Shaping a minibinder against an Amblyomma IRF-domain protein

Let's begin with an arginine. It sits on a helix of our target, the IRF tryptophan pentad repeat domain-containing protein from Amblyomma, and offers a partner both a charged tip for hydrogen bonding and a long stem to lean on. Facing it is a minibinder of 68 residues. Every structure and outcome here is computed by a model, and nothing has been measured in the laboratory.

The target reads: MPRRFTGKLCRYLFDHLERATFGERLRWVDRAAGVFQILWKHGNVSSSTPEEDYAVFVEWHNFKNRRGKKCDPSVAKQRFRAAMDKMKLSILTRWKNQPLEKNFQFRKFPEDDLGQL

The starting binder reads: NEDDGGEGNPIFNEMLRLMLQAMRRAKRKGRDDILDQVYAIQQNYSTDEAGIREAIRSYRRLLAILAQ

Co-folded model of the target and the binder:
């Protein structure tokens, strides 16, 4: 049964959360509530940043721009942040006493999309 | 479009251009102190128009320092 989300980003996130495509870098924390974690490293950690740490953002860019030019991973990350904020994927500072792992954000799907989970 | 991540927003695009310029020049000049400030702006700017404009001002200030 096709699921309807308010935009392509929420559909992208849901599909990859369900498939565990990015492992711990993008996974459900509370699927019923629409709460997930996403890796969000700050630029002052180790100089050797694995390509996988940007894959969520880069794959979103590639999904939107199949024929387009590749973009810098830092740009892909900032565009992804702007897209998440615009889609009202709210940042949570905590969830049900679960610890926030280093370099992760909790985000929550908007209420309008919860019926699709 | 509402989920394009600001691709049609010229001030957001300008902010990203300045961010890359500041980051690349700071790395080229070995200015880790400036690079840390670029990373702090990346992490902390608000994604509304006022926040984007504030980030632009900050990146321009860093680029001016790097031009000395």
């Amino acid at each position: 049964m096709p699921r309807r989300f308010t935009g392509k980003l929420c559909r992208y996130l849901f599909d990859h959360l369900e498939r565990a495509t990015f492992g711990e870098r993008l996974r459900w924390v509370d699927r019923a509530a629409g709460v997930f974690q996403i890796l969000w490293k700050h630029g002052n950690v180790s100089s050797s940043t694995p390509e996988e740490d940007y894959a969520v953002f880069v794959e979103w860019h590639n999904f939107k721009n199949r024929r387009g030019k590749k973009c810098d991973p830092s740009v892909a990350k900032q565009r992804f942040r702007a897209a998440m904020d615009k889609m009202k994927l709210s940042i949570l500072t905590r969830w049900k006493n679960q610890p926030l792992e280093k370099n992760f954000q909790f985000r929550k799907f908007p209420e309008d999309d919860l019926g699709q989970l | 479009n509402e989920d394009d991540g600001g691709e049609g927003n010229p001030i957001f695009n300008e902010m990203l251009r300045l961010m890359l310029q500041a980051m690349r020049r700071a790395k080229r000049k070995g200015r880790d102190d400036i690079l840390d400030q670029v990373y702090a702006i990346q992490q902390n700017y608000s994604t509304d128009e006022a926040g984007i404009r504030e980030a632009i001002r900050s990146y321009r200030r860093l680029l001016a320092i790097l031009a000395q």

Our arginine is the target's Arg79, on the helix that also carries Ser74, Val75, Gln78 and Arg81. The binder lays its first helix along this surface, while its second reaches a target loop around His42. The starting binder is our running best until a design beats it.

Consider Asn1→Tyr, Asn13→Asp and Met19→Arg together. Predicted affinity falls sharply, and no reliable pose emerges. At the binder's tip, Asn1 had a backbone hydrogen bond to the target's Lys86. In the first helix, Asn13 bonded to Arg79, and Met19 rested on Ser74, Val75 and Gln78. Forcing a charge into that packed spot may be costly, but we cannot apportion the blame.

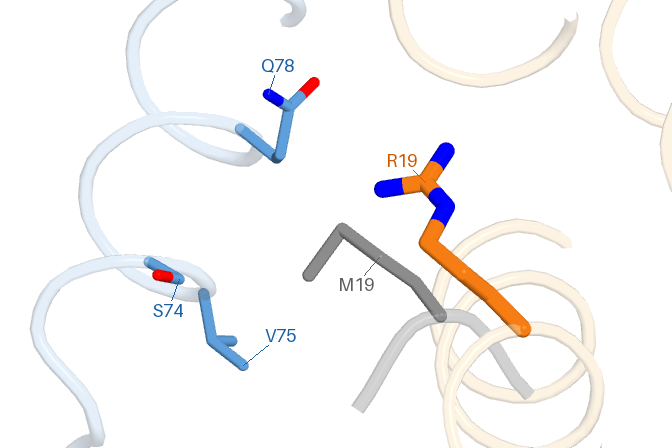
Met19→Arg, with the old side chain gray, the new one orange, and the target's Ser74, Val75 and Gln78 blue. Throughout, dashed lines are the polar contacts of just the one model drawn; the text counts only contacts that most of the models share.

With Gln42→Trp, in the second helix, the predicted hold is looser than the running best's. The glutamine lay against the target's Gln78 and made a backbone hydrogen bond to Arg81. Tryptophan bonds to Ser74 and covers Val75 and Gln78, but the Arg81 link goes and the binder shifts. The ring is probably too bulky for the original fit.

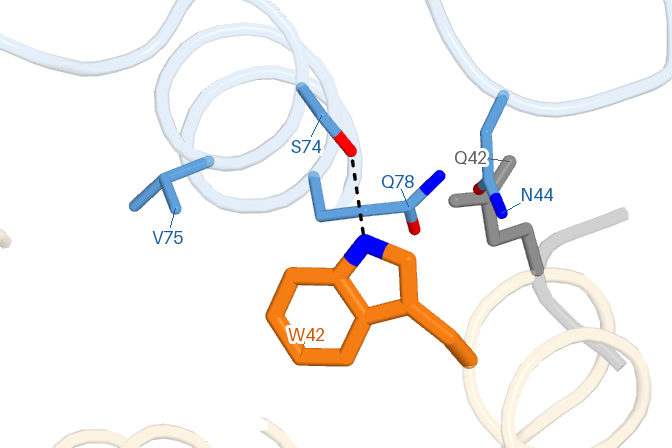
Gln42→Trp near the target's Ser74, Val75 and Gln78.

On Tyr39→Asn, also in the second helix, the forecast is little change in affinity. Asparagine touches the target's Gly43 just as tyrosine did, so that contact seems not to need a ring.

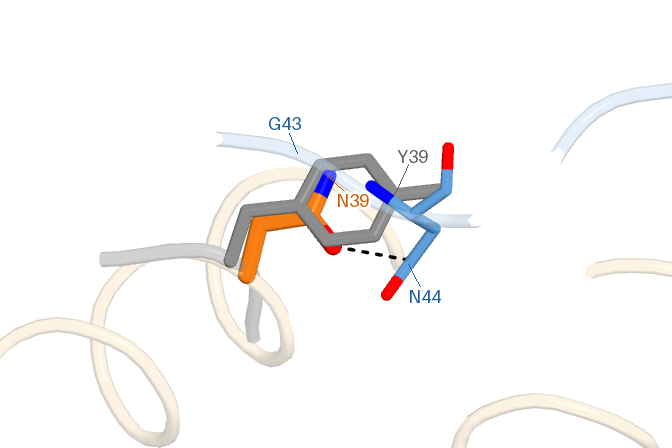
Tyr39→Asn beside the target's Gly43 and Asn44.

In this binder, combining Glu2→Arg, Leu16→Tyr and Leu20→Asn greatly reduces predicted binding, leaving no trustworthy pose. Glu2, in the leading loop, only grazed the target, but Leu16 sat against its Gln78 and Arg79, and Leu20 against Asp72 and Val75. Disturbing both first-helix leucines is a plausible cause, though this design isolates neither.

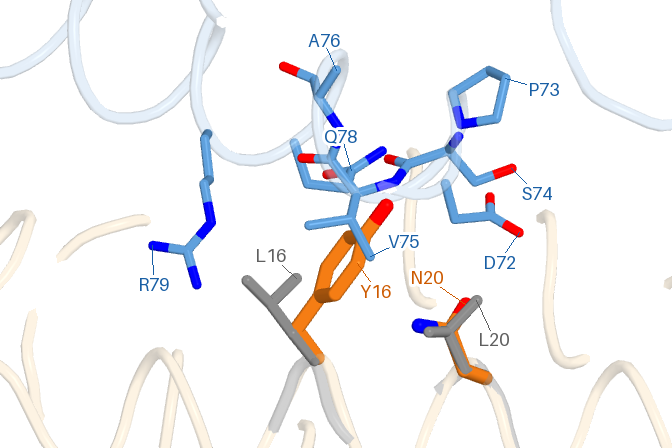
Leu16→Tyr and Leu20→Asn, laid onto the earlier pose, by the target's Asp72, Val75, Gln78 and Arg79.

Binding after Tyr39→Trp is predicted to remain comparable. The larger ring keeps the contact with the target's Gly43 and extends to His42, to no clear benefit. This position apparently accepts small and large side chains alike.

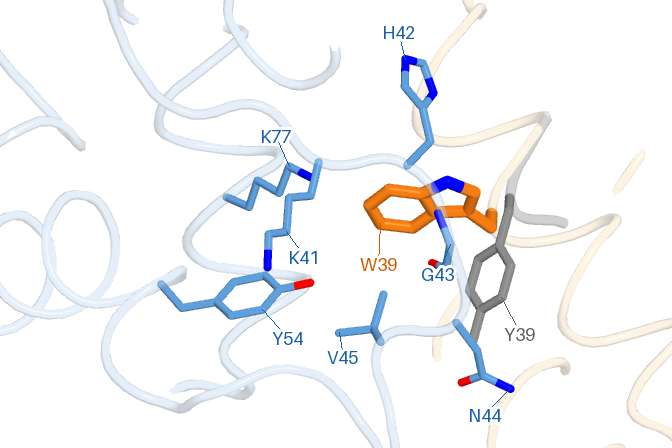
Tyr39→Trp beside the target's His42 and Gly43.

Now consider Glu2→Asp. Predicted affinity is neither raised nor lowered. The glutamate brushed the target's Thr6, Lys86 and Met87, and the shorter acid brushes Lys8. The binder's neighboring Asp3 loses contacts with Lys8 and Leu9 at no evident cost, suggesting that this end carries little load.

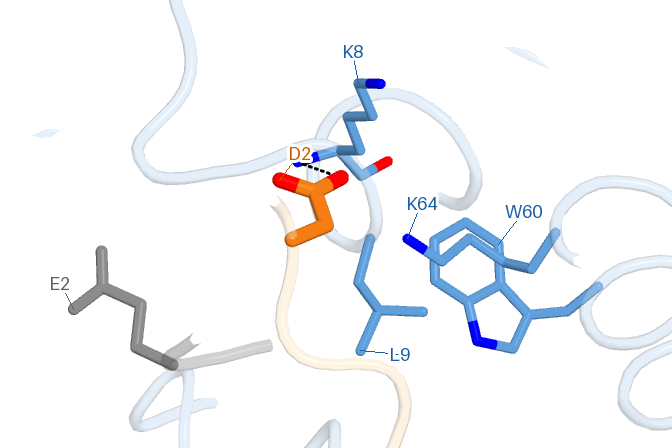
Glu2→Asp, with the old binder laid onto the new pose, near the target's Lys8 and Leu9.

With Tyr39→Leu, Gln42→His and Tyr45→His, the modelled hold is far looser, and the binder finds no dependable pose. Tyr39 touched the target's Gly43, while Gln42 and Tyr45, the latter in the loop after the second helix, made backbone hydrogen bonds to Arg81. Since position 39 has been tolerant, suspicion falls on the histidines, but it is only suspicion.

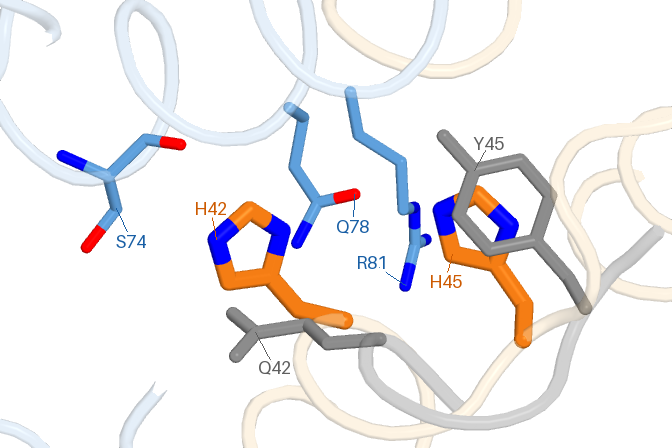
Gln42→His and Tyr45→His near the target's Gln78 and Arg81.

For Met23→Gln, in the first helix, the forecast is a gain in affinity. Methionine scarcely reached the target's Ser74, whereas glutamine hydrogen-bonds to it, and an amide is a natural partner for a hydroxyl. Elsewhere, the binder's Asp32 and Leu35 settle against the target's Val45, and Gly5 bonds through its backbone to Arg79, so the benefit may be shared. This becomes the running best.

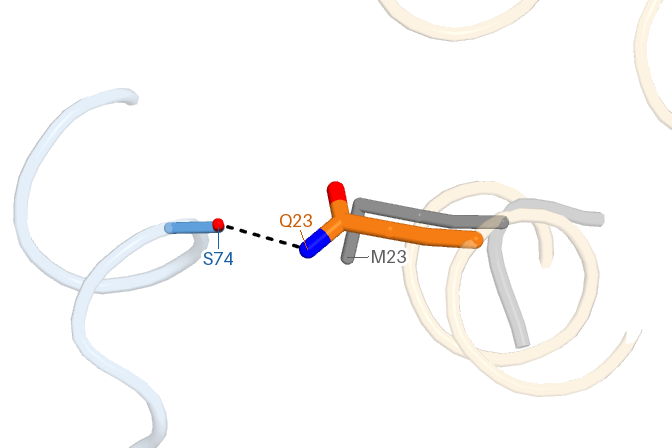
Met23→Gln beside the target's Ser74.

In this binder, Leu16→Phe cuts predicted binding severely. The ring retains leucine's contacts with the target's Gln78 and Arg79 and adds Val75. However, the binder's Met19 and Gln23 both lose Ser74. The extra bulk probably nudges the helix out of place, which would also fit the earlier design with tyrosine here.

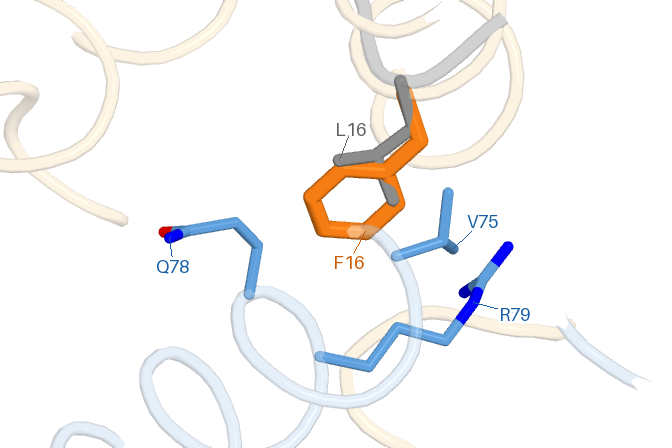
Leu16→Phe against the target's Val75, Gln78 and Arg79.

Predicted binding after Tyr45→Gln improves. Tyrosine hydrogen-bonded to the target's Gln78 and leaned on Arg81, and glutamine keeps only the backbone bond to Arg81. Meanwhile the binder's Gln42 gains a backbone bond to Gln78, and Gln43 bonds to the backbone of the target's Trp40, although packing on the target's Val45 is lost. Perhaps removing the ring lets the second helix reseat. We carry this forward alongside Gln23.

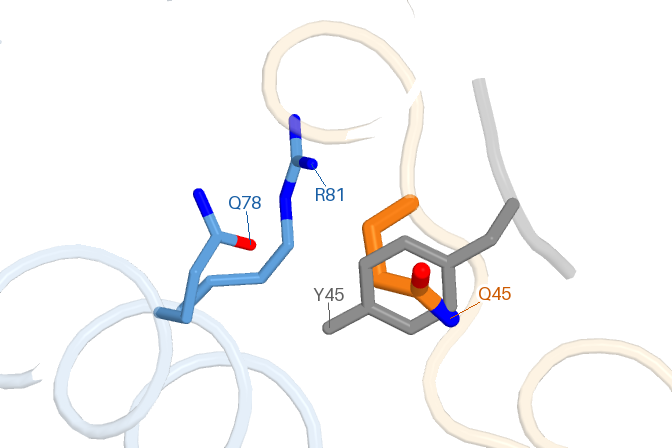
Tyr45→Gln beside the target's Gln78 and Arg81.

Consider next Gly6→Tyr, Gln43→Asp and Gln45→Tyr. Relative to the running best, predicted affinity is much lower. Gly6, in the leading loop, only skimmed the target's Arg79. Its replacement lies on Ala82, and the binder's Gly5 and Asn13 lose their bonds to Arg79. Asp43 holds the target's His42 but gives up Trp40 and Arg81. Tyr45 regains its old contacts, yet undoes a favorable mutation. Any of these could contribute.

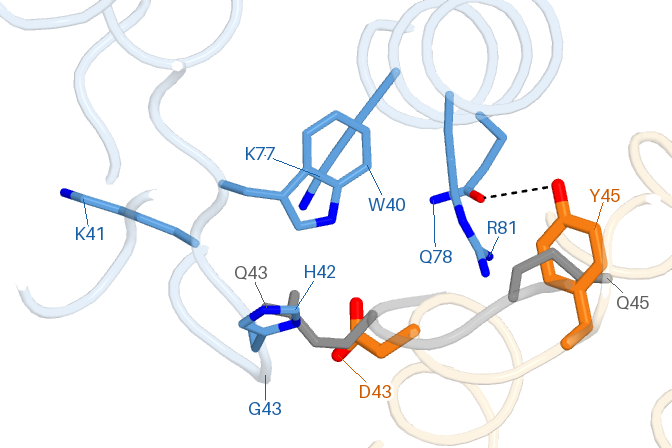
Gln43→Asp and Gln45→Tyr near the target's Trp40, His42, Gln78 and Arg81.

Judged against the running best, the Met19→Asn design has a far looser predicted hold. Methionine spread across the target's Ser74, Val75 and Gln78. Asparagine trades all that for a hydrogen bond to Gln78, and the salt bridge from the binder's Arg24 to Asp72 disappears too. As with arginine earlier, a polar group seems a poor substitute for flexible, hydrophobic packing.

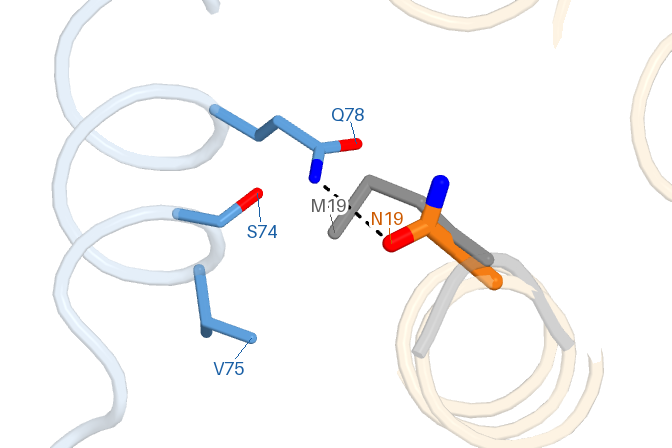
Met19→Asn facing the target's Ser74, Val75 and Gln78.

On Asn1→Asp, the forecast is essentially unchanged affinity. Asparagine hydrogen-bonded to the target's Lys86, while aspartate, despite its complementary charge, finds no lasting partner. A mobile chain end probably gains little from such a bond.

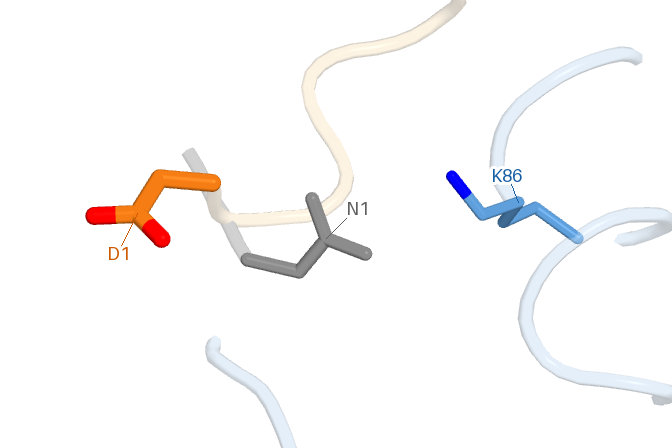
Asn1→Asp near the target's Lys86.

In the second helix, Asp36→Glu does not appreciably alter predicted binding. Both acids hydrogen-bond to the target's Asn44. The longer one also rests against it, which apparently adds little.

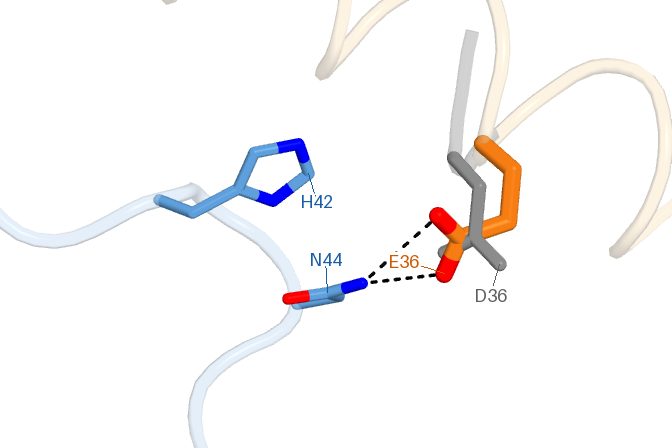
Asp36→Glu near the target's His42 and Asn44.

After Asp36→Gln, Ala40→Asp and Ile52→Thr, modelled binding improves. Gln36 exchanges the target's Asn44 for hydrogen bonds to the backbone of Gly43 and Val45, which suit an amide able to both donate and accept. Asp40 bonds to His42, which alanine hardly reached. The binder's Asp32, Leu35 and Tyr39 return to the target's Val45, though Gln43 loses its bonds to that loop's backbone. Position 52, in the third helix, has no persistent target contact before or after. The credit belongs to the group, and all three mutations enter the running best.

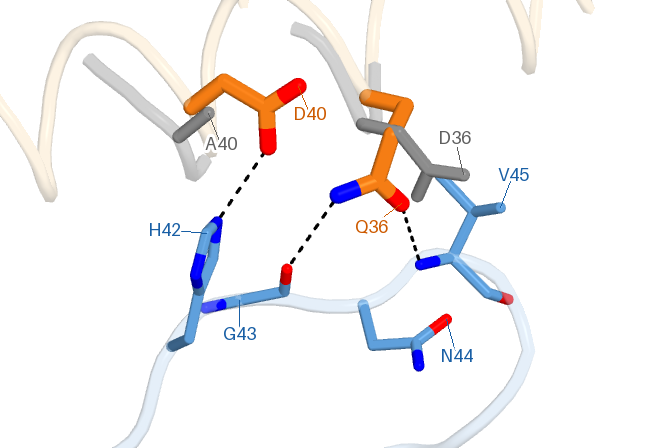
Asp36→Gln and Ala40→Asp along the target's His42, Gly43, Asn44 and Val45.

Consider Asp3→Ala, Asp4→Asn and Phe12→Ala. Predicted affinity stays about level. In the leading loop, position 3 is marginal either way, and position 4 keeps its bond to the target's Lys64, which runs through the backbone and so survives a side-chain swap. In the first helix, Ala12 abandons the ring's contact with Ala82, suggesting that it is dispensable, at least in this combination.

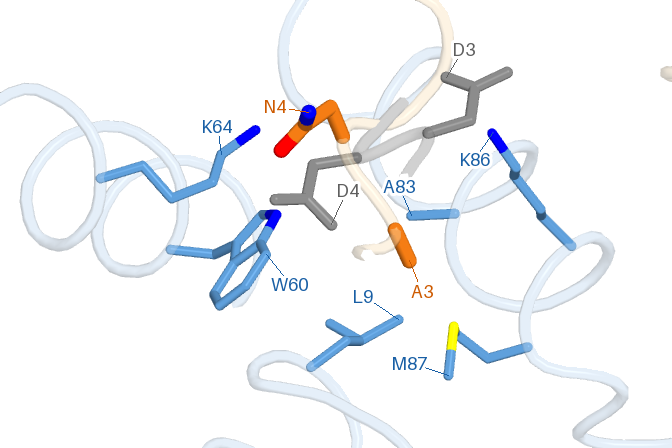
Asp3→Ala and Asp4→Asn near the target's Trp60, Lys64, Ala83 and Met87.

With Gln42→Asn, the predicted hold is neither firmer nor looser. The backbone hydrogen bond to the target's Arg81 persists, joined by one to Gln78. Unlike tryptophan, a compact amide seems to leave this backbone where it can do its work.

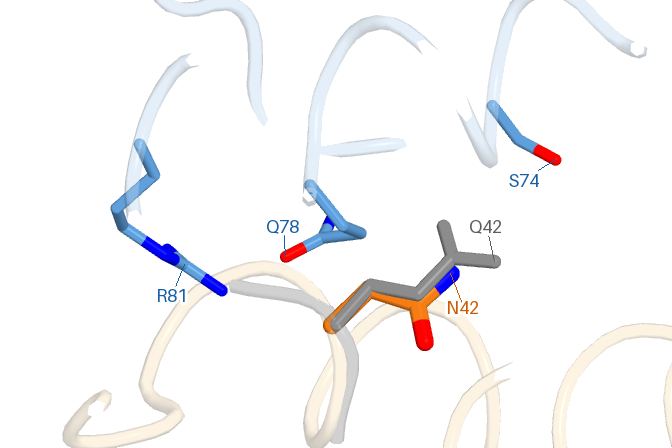
Gln42→Asn beside the target's Gln78 and Arg81.

For Glu7→Gln, in the leading loop, the forecast is much the same affinity. Glutamate formed a salt bridge with the target's Lys64 and lay on Arg79, while glutamine merely grazes Asn65 and Arg79. The contacts do not explain the lack of a penalty, though exposed salt bridges often contribute little.

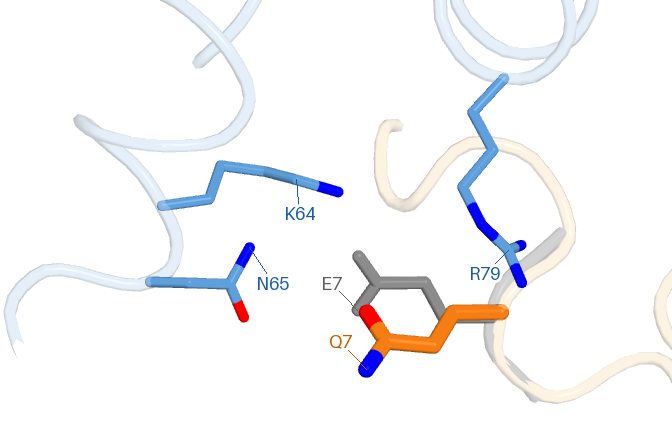
Glu7→Gln near the target's Lys64, Asn65 and Arg79.

In this binder, Leu20→Met leaves predicted binding about where it was. Leucine rested on the target's Asp72, and methionine reaches Val75 as well. One hydrophobic side chain seems to serve as well as the other, and the running best stands.

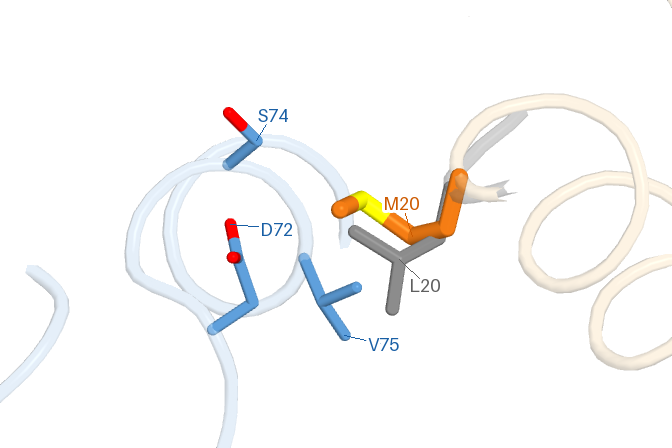
Leu20→Met beside the target's Asp72 and Val75.

The best design overall therefore carries Met23→Gln, Tyr45→Gln, Asp36→Gln, Ala40→Asp and Ile52→Thr. It is predicted to bind far better than the starting binder, with a confidently modelled interface.

Its sequence reads: NEDDGGEGNPIFNEMLRLMLQAQRRAKRKGRDDILQQVYDIQQNQSTDEAGTREAIRSYRRLLAILAQ

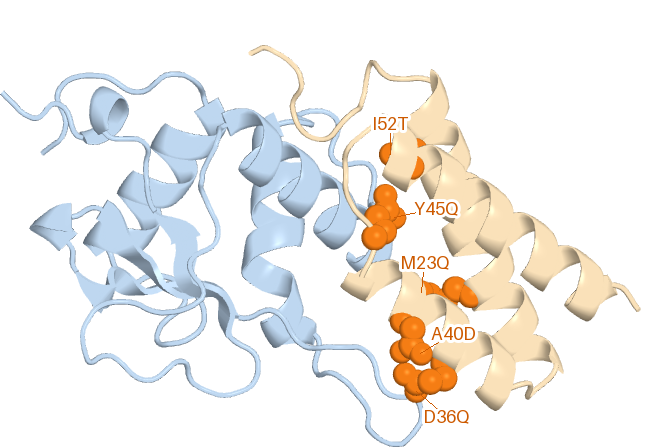
The final complex, with the target pale blue, the binder pale orange, and side chains that differ from the start as orange spheres.

So what does this target want? On its helix, the predictions favor nonaromatic, hydrophobic packing from the binder's Leu16 and Met19, with leucine or methionine at position 20. Around that core they favor polar partners, notably Gln23 for the target's Ser74. The best design also retains Asn13 for Arg79, Arg24 for Asp72 and Thr47 for Asp85, though none was changed alone.

Near the target's Arg81, the predictions favor a modest amide at binder position 42 and glutamine over tyrosine at 45, with the backbones of residues 42 and 43 supplying the hydrogen bonds in the best design. Along the target's loop from His42 to Val45, they favor the binder's Gln36 and Asp40, introduced together with Thr52. Position 39 and several leading-loop positions leave room for choice. What they disfavor is a ring at position 16, a polar residue at 19 and tryptophan at 42, even where the newcomer makes fresh contacts of its own.